The target was a LysR family transcriptional regulator from Pseudomonadota, possibly just one domain of it.

Target sequence: MFDPRLLRAFVTIFESGSFTAAADKLHLTQSTISQQLARLEESVGHSLIDRTARPLQLTASGEYLIGYAQRILTLQQEAEAVLKDPAGSIPIP

Starting nanobody, numbered sequentially rather than by an antibody scheme: QVQLVESGGGLVQAGGSLRLSCAASERTFLYFNIGWFRQAPGKEREFVAAIKAFGDSTDYADSVKGRFTISRDNNKNTISLQMNSLKPEDTAVYYCAAGSYVNRDLRTLEYLHWGQGTQVTVSS

Here is the predicted structure of the unmutated complex.
């Protein structure tokens, strides 16, 4: 359900405020990032971004999901960093 | 839209104090890490301090540790920078910035949205 690549597209669109800026940040075309968002929306069964709004707005489902998406990606990054630190310390917050 | 507005800058004598404030929407403070940067004339913009969106983890540049304190007031939707024991080398334009939530290092994360800045001048 929550493919990290698709979650990252969603979060990056939200944080950047536009599909163009998000595509540039992720080194993707606008078409590709739009498809990644559409795949996430299909997977969760809800629209997450209201593309008709100016500026872009989250839907109600998007508002619910955005905090979880940010936290899931953060935990993934933290876990990966711990496993990639061969100097032996597990980072403790 | 993410909009950040700095305030609290001014002129102060060395050894004095100032308190900067960064105002933004509640959404901005829920979903973005917030940092303070500064830029003196003819120099590159440099990191000063930052605070994570979730939790109260903070980081400071070595040059300001022990003198500056960053804090969050969720009730007022502000991030403040208390600057004590000011020195002439602290003279700069100070910027509030909103950075990507997903990053383990507040110094190296990408800051996506910036305020217009507030001038701090420390006279000897």
């Amino acid at each position: 359900m929550f493919d990290p690549r698709l979650l990252r597209a969603f979060v990056t669109i939200f944080e950047s405020g536009s599909f163009t800026a998000a595509a540039d940040k992720l080194h993707l075309t606008q078409s590709t990032i739009s498809q990644q968002l559409a795949r996430l929306e299909e997977s969760v069964g809800h629209s997450l971004i209201d593309r008709t709004a100016r500026p872009l707005q989250l839907t109600a489902s998007g508002e619910y999901l955005i905090g979880y998406a940010q936290r899931i990606l953060t935990l993934q990054q933290e876990a990966e960093a711990v496993l990639k630190d061969p100097a032996g310390s597990i980072p403790i917050p | 839209q993410v909009q950040l507005v700095e305030s609290g800058g001014g002129l102060v004598q060395a050894g004095g104090s100032l308190r900067l404030s960064c105002a933004a929407s509640e959404r901005t403070f829920l979903y973005f890490n917030i940092g303070w940067f500064r830029q003196a004339p003819g120099k590159e913009r440099e990191f000063v301090a930052a605070i994570k969106a979730f939790g109260d983890s903070t980081d400071y540049a070595d040059s300001v540790k022990g003198r500056f304190t960053i804090s969050r007031d969720n009730n007022k939707n502000t991030i403040s920078l208390q600057m004590n024991s000011l020195k002439p080398e602290d003279t700069a334009v100070y910027y509030c910035a909103a950075g990507s939530y997903v990053n383990r290092d507040l110094r190296t994360l990408e800051y996506l949205h910036w305020g217009q800045g507030t001038q701090v001048t420390v006279s000897s």

All structures and outcomes here were computed predictions, and none was measured in an assay.

The first mutant of the nanobody was F32->Y + Y101->F + N103->G. In CDR1, F32 had packed against target F14 and E15. In CDR3, Y101 had lain against target Q70 and R71 and made a backbone hydrogen bond to E15, while N103 only grazed Q77. The mutant ranked worse than the starting design, which remained the reference. No reliable binding mode emerged. Adding a hydroxyl to one ring, removing it from another or loosening the loop with glycine could each have been responsible.

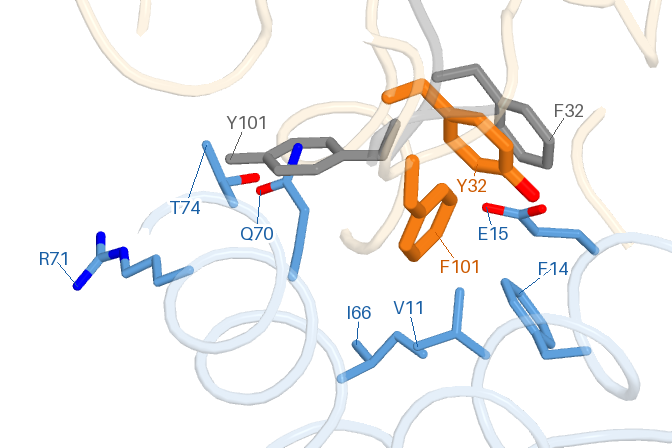
Y101->F and F32->Y near target F14, E15, Q70 and R71, with old side chains in gray, new ones in orange and target residues in blue. These views use one predicted model apiece and draw its polar contacts as dashes; the text goes by what most predictions agree on, which may be fewer bonds.

Y101->K replaced only the ring resting on target Q70 and R71. This mutant came out behind in the prediction and could not be placed with confidence. Lysine probably lacked the flat packing surface of tyrosine, and it would have brought a positive charge close to R71.

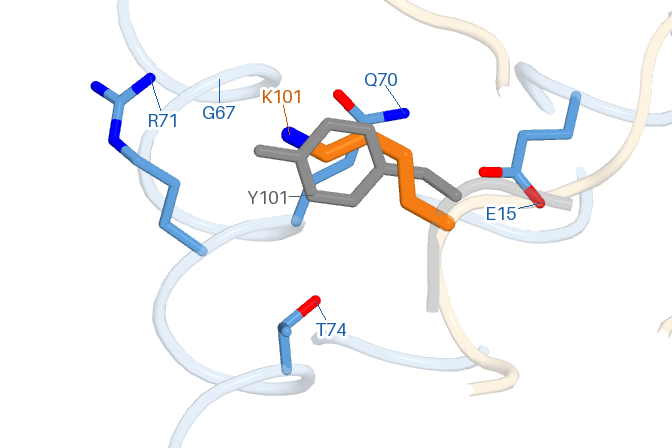
Y101->K overlaid on the reference pose, near target E15, Q70 and R71.

F32->N + Y101->D + E110->D exchanged the rings on target F14 and Q70 for small polar groups and shortened the CDR3 side chain that formed a salt bridge with target K25. The result was a poorer predicted binder with no settled pose. Lost aromatic packing was a plausible cause, though the shorter reach toward K25 could also have mattered.

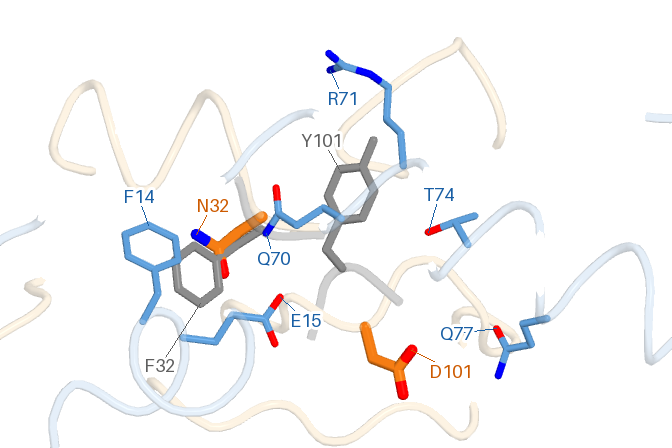
Y101->D and F32->N overlaid on the reference pose, near target F14, E15, Q70 and R71.

Y101->N + N103->H + E110->Q altered the ring on target Q70 and R71, the marginal contact with Q77 and the charge paired with K25. It scored below the reference, and its placement was uncertain. An amide could neither cover the surface that tyrosine had nor form a salt bridge, but the individual costs could not be separated.

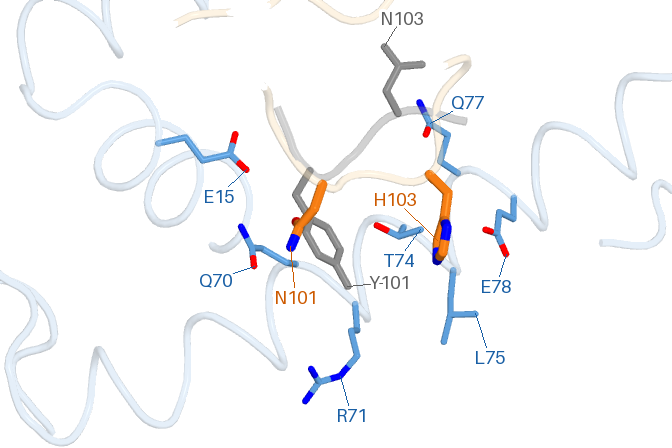
Y101->N and N103->H overlaid on the reference pose, near target Q70, R71, Q77 and E78.

S100->K + Y101->Q + N103->L included the CDR3 serine that hydrogen-bonded to target E15, along with the residues touching Q70, R71 and, faintly, Q77. The mutant ranked worse, without a dependable pose. Although lysine complements glutamate in charge, it may have been too long for this spot, and the neighboring ring had been removed as well.

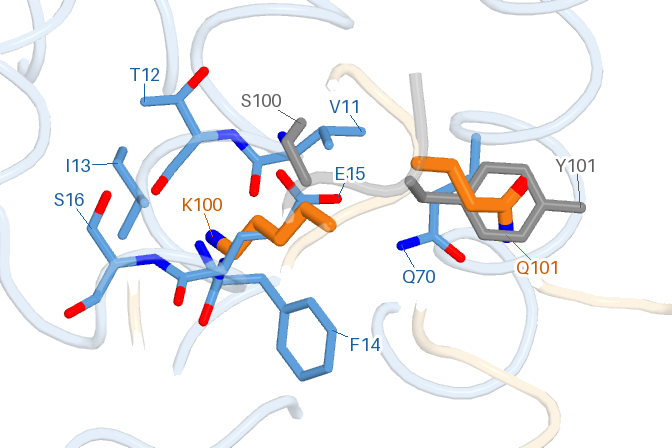
Y101->Q and S100->K overlaid on the reference pose, near target F14, E15, S16 and Q70.

Y31->H + K52->R changed a CDR1 tyrosine, which packed on target F14 and I66 and made a backbone hydrogen bond to Q70, and a CDR2 lysine with no lasting target contact. The pair came out ahead in the prediction and became the reference. H31 kept the tyrosine's contacts and added packing and further hydrogen bonding with Q70, while R52 only brushed target T74. A compact polar ring seemed well suited to a patch that mixed hydrophobic groups with an amide, although neither mutation was tested alone.

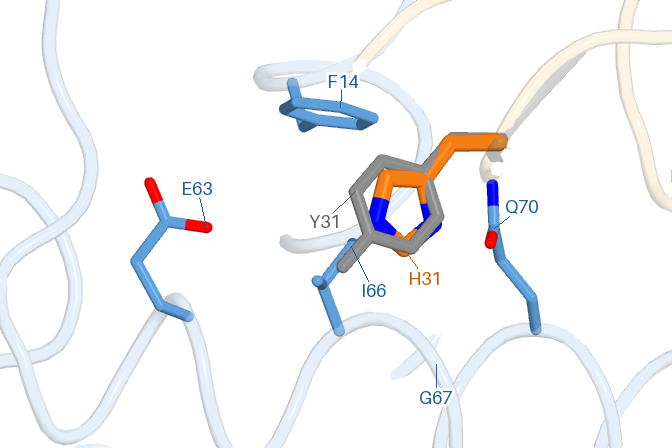
Y31->H among target F14, I66, G67 and Q70.

Y101->Q was then tried by itself, again replacing the ring on target Q70 and R71. It scored far below the new reference and gave no trustworthy pose. Glutamine could in principle still make the backbone hydrogen bond to E15, so the loss pointed to the tyrosine side chain and its broad packing face.

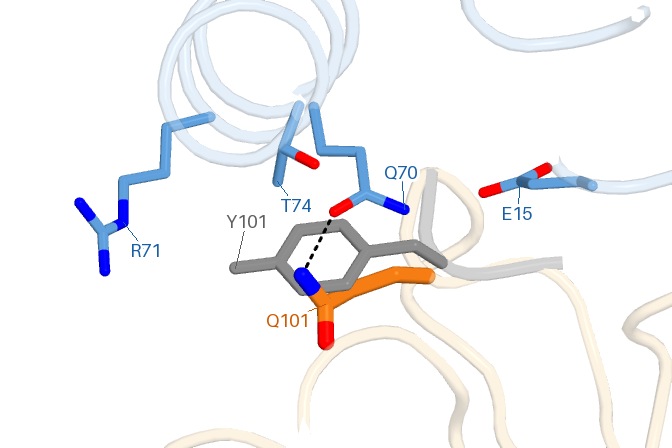
Y101->Q near target E15, Q70, R71 and T74.

S100->D put a carboxylate in place of the hydroxyl bonded to target E15. The mutant was a much poorer predicted binder, and its position on the target was unresolved. The likely reason was that a hydrogen bond donor had given way to a negative charge facing another negative charge.

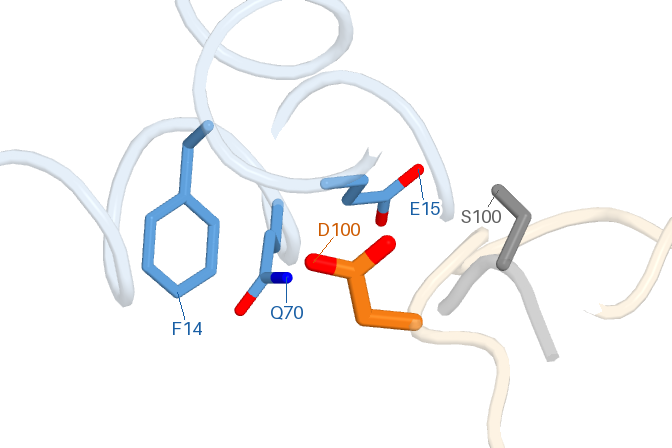
S100->D overlaid on the reference pose, near target F14, E15 and Q70.

V102->L + E110->F enlarged the CDR3 residue packed on target L73 and removed the acid paired with K25. Together they ranked worse. L102 kept its place on L73, reached target V11 and made a backbone hydrogen bond to Q77, whereas F110 found no stable partner. Since the leucine gained contacts, the cost seemed more likely to lie at position 110, through the lost salt bridge or an exposed hydrophobic ring.

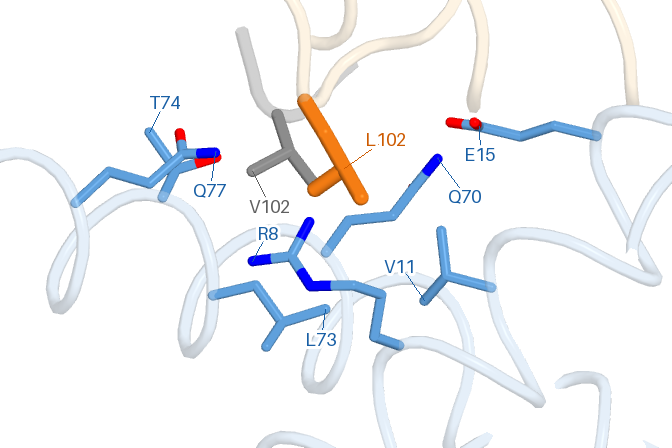
V102->L near target V11, L73, T74 and Q77.

D105->N neutralized a CDR3 residue that had no consistent contact with the target. It came out behind in the prediction. N105 made no steady contact either, while the nanobody's R104 gained packing on target T74 and a salt bridge to E78. These contacts did not explain the decline.

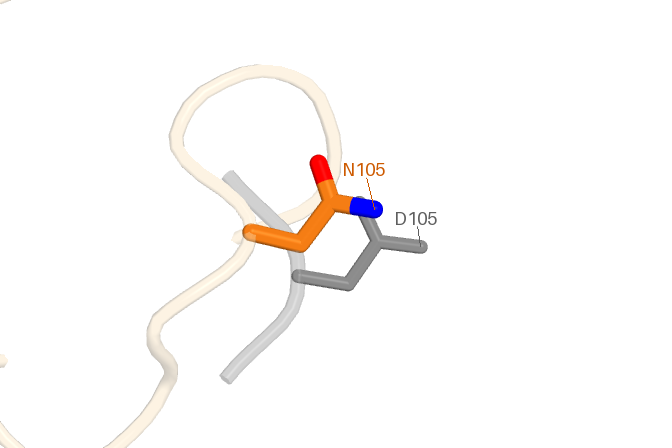
D105->N, with no target residue close enough to be drawn.

H31->G removed the ring that packed on target F14, I66 and Q70 and hydrogen-bonded to Q70. This mutant ranked far worse, and no convincing pose was found. Tyrosine and histidine had both supported a bound pose, which suggested that the site needed a ring to fill it. Glycine may also have made CDR1 too flexible.

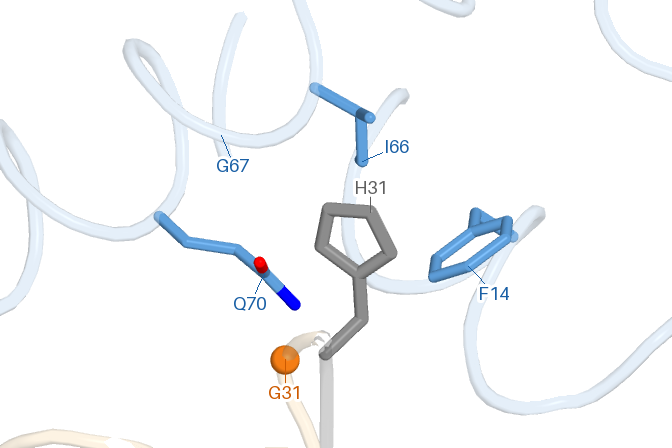
H31->G overlaid on the reference pose, near target F14, I66 and Q70.

S100->N + V102->M + R104->W changed the serine bonded to target E15, the valine on L73, and an arginine that packed on Q77 and E78 with a backbone hydrogen bond to Q77. The prediction put it far behind the reference, with an unreliable pose. All three replacements could have crowded the loop against the target, and tryptophan also gave up a positive charge beside E78.

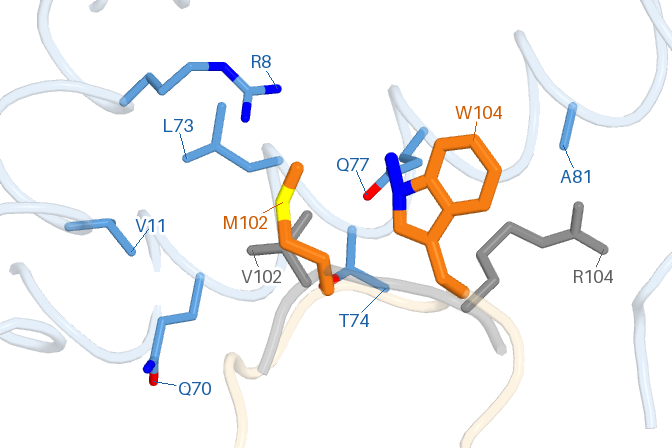
V102->M and R104->W near target V11, L73, T74 and Q77.

F32->I + E110->A replaced the ring on target F14 and E15 and trimmed away the partner of K25. The mutant scored far below the reference and lacked a well-defined binding mode. Branched isoleucine may have matched F14 less well than a flat ring did, but the alanine could have shared the blame.

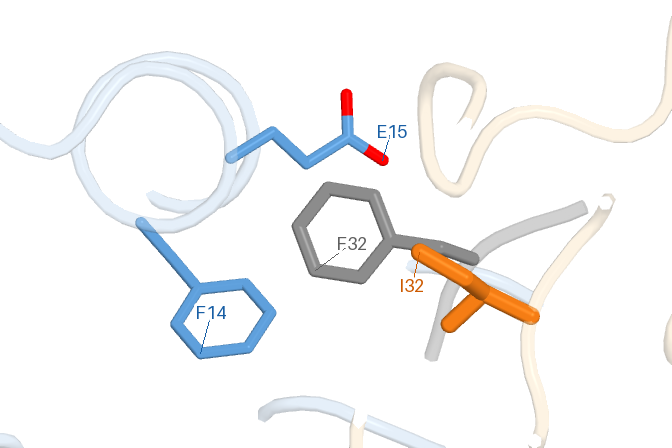
F32->I overlaid on the reference pose, near target F14 and E15.

H31->Y + Y101->P + N103->Q affected the histidine on target F14, I66 and Q70, the tyrosine on Q70 and R71, and the asparagine skimming Q77. It was a far poorer predicted binder that could not be confidently placed. Because the starting design had tolerated Y31, proline was the main suspect: it removed the aromatic ring and the backbone NH while constraining the loop.

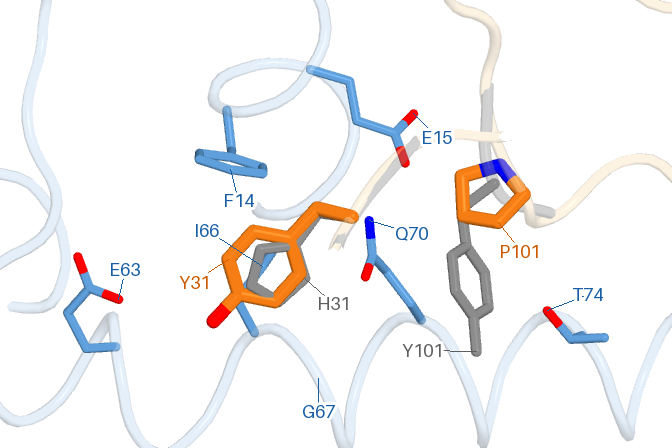
H31->Y and Y101->P near target F14, E15, I66 and Q70.

S100->V swapped the hydroxyl bonded to target E15 for a small nonpolar side chain. It ranked far worse, leaving the pose in doubt. Taken with the aspartate result, this suggested that avoiding a negative charge was not enough, and that the position needed a small hydrogen bond donor.

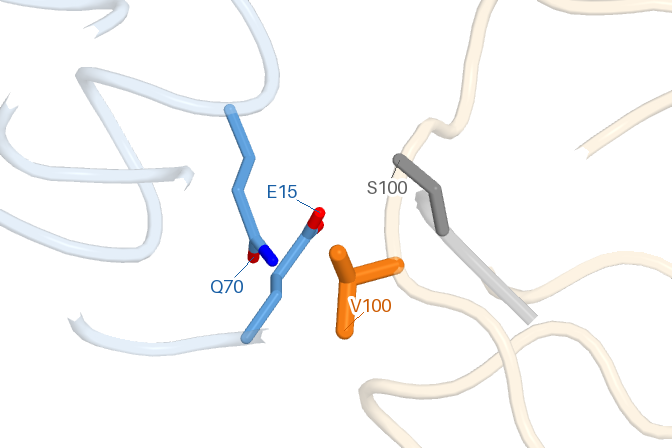
S100->V overlaid on the reference pose, near target E15 and Q70.

F29->L + G55->D + V102->L combined changes to CDR1 and CDR2 residues that had no steady target contact with enlargement of the valine on target L73. The mutant came out far ahead in the prediction and became the reference. L102 packed on L73 and made a backbone hydrogen bond to Q77, and the nanobody's F54 gained packing on target T74. L29 and D55 stayed out of regular contact, so any effect was probably through loop shape.

The salt bridges from nanobody R27 to target E63 and from E110 to K25 both disappeared, so neither appeared essential. Leucine had also been present in the poorer mutant carrying F110, and the gain could not be credited to it alone.

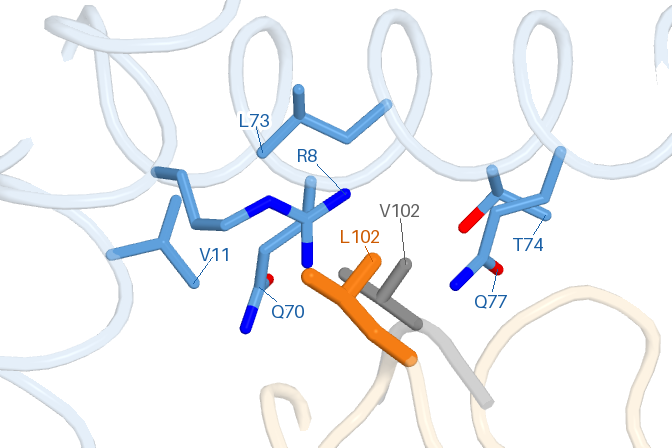
V102->L near target Q70, L73, T74 and Q77.

T28->P + R52->K + L102->I changed two residues then lacking stable target contacts, plus the leucine that touched target L73 and Q77. It scored far below the reference. P28 packed on target F14, and nanobody R27 hydrogen-bonded to the F14 backbone. I102 kept L73 but lost the bond to Q77, H31 stopped packing on Q70, and F54 came off R71 and T74. The loops seemed to have shifted away from that helix, though any of the three mutations might have moved them.

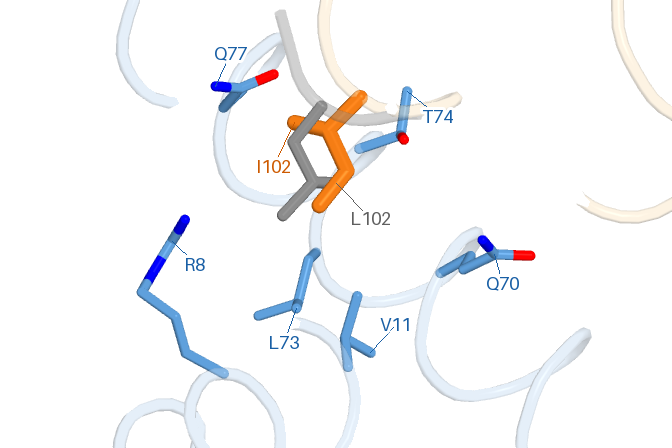
L102->I near target Q70, L73, T74 and Q77.

N103->Q lengthened a CDR3 amide that by then made no persistent contact with the target. The mutant was a better predicted binder and became the reference. Q103 had no steady partner either, so direct contacts did not account for the gain.

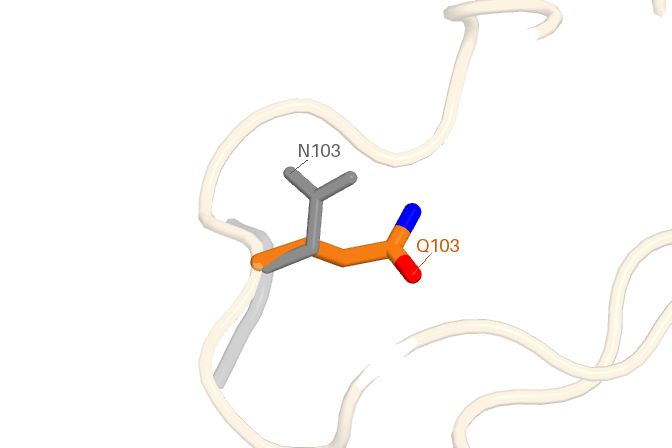
N103->Q, with no target residue close enough to be drawn.

That mutant was the best design overall and ranked far better than the start, with a confidently predicted interface. It carried F29->L + Y31->H + K52->R + G55->D + V102->L + N103->Q.

Final sequence: QVQLVESGGGLVQAGGSLRLSCAASERTLLHFNIGWFRQAPGKEREFVAAIRAFDDSTDYADSVKGRFTISRDNNKNTISLQMNSLKPEDTAVYYCAAGSYLQRDLRTLEYLHWGQGTQVTVSS

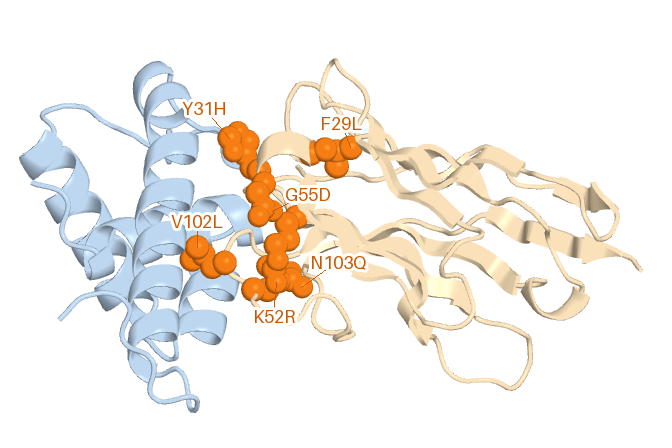
The whole final complex, with the target in pale blue, the nanobody in pale orange and side chains that differ from the start as orange spheres.

The predictions favored a binder that covered target F14 and E15 together with the helical face from Q70 to Q77. On the F14 side, that meant rings in CDR1: H31 packing on F14 and Q70 and hydrogen-bonding to Q70, and F32 against F14 and E15. Target E15 was held by hydrogen bonds from nanobody S100, the Y101 backbone and H113, which bound its backbone, while L112 packed on E15 and K25. Along the helix, the preferred side chains were large and mostly nonpolar: Y101 on Q70, R71 and T74, F54 on R71, T74 and L75, and L102 on L73 and T74, with its backbone bonded to Q77.

The clearest things to avoid, each shown by a single mutation, were aspartate or valine at nanobody position 100, lysine or glutamine at 101, glycine at 31 and asparagine at 105. Replacements of F32 and E110, and isoleucine or methionine at 102, also ranked worse, but only in combinations. Overall, the predictions favored keeping the small donor at 100 and the central aromatic packing over preserving the peripheral salt bridges.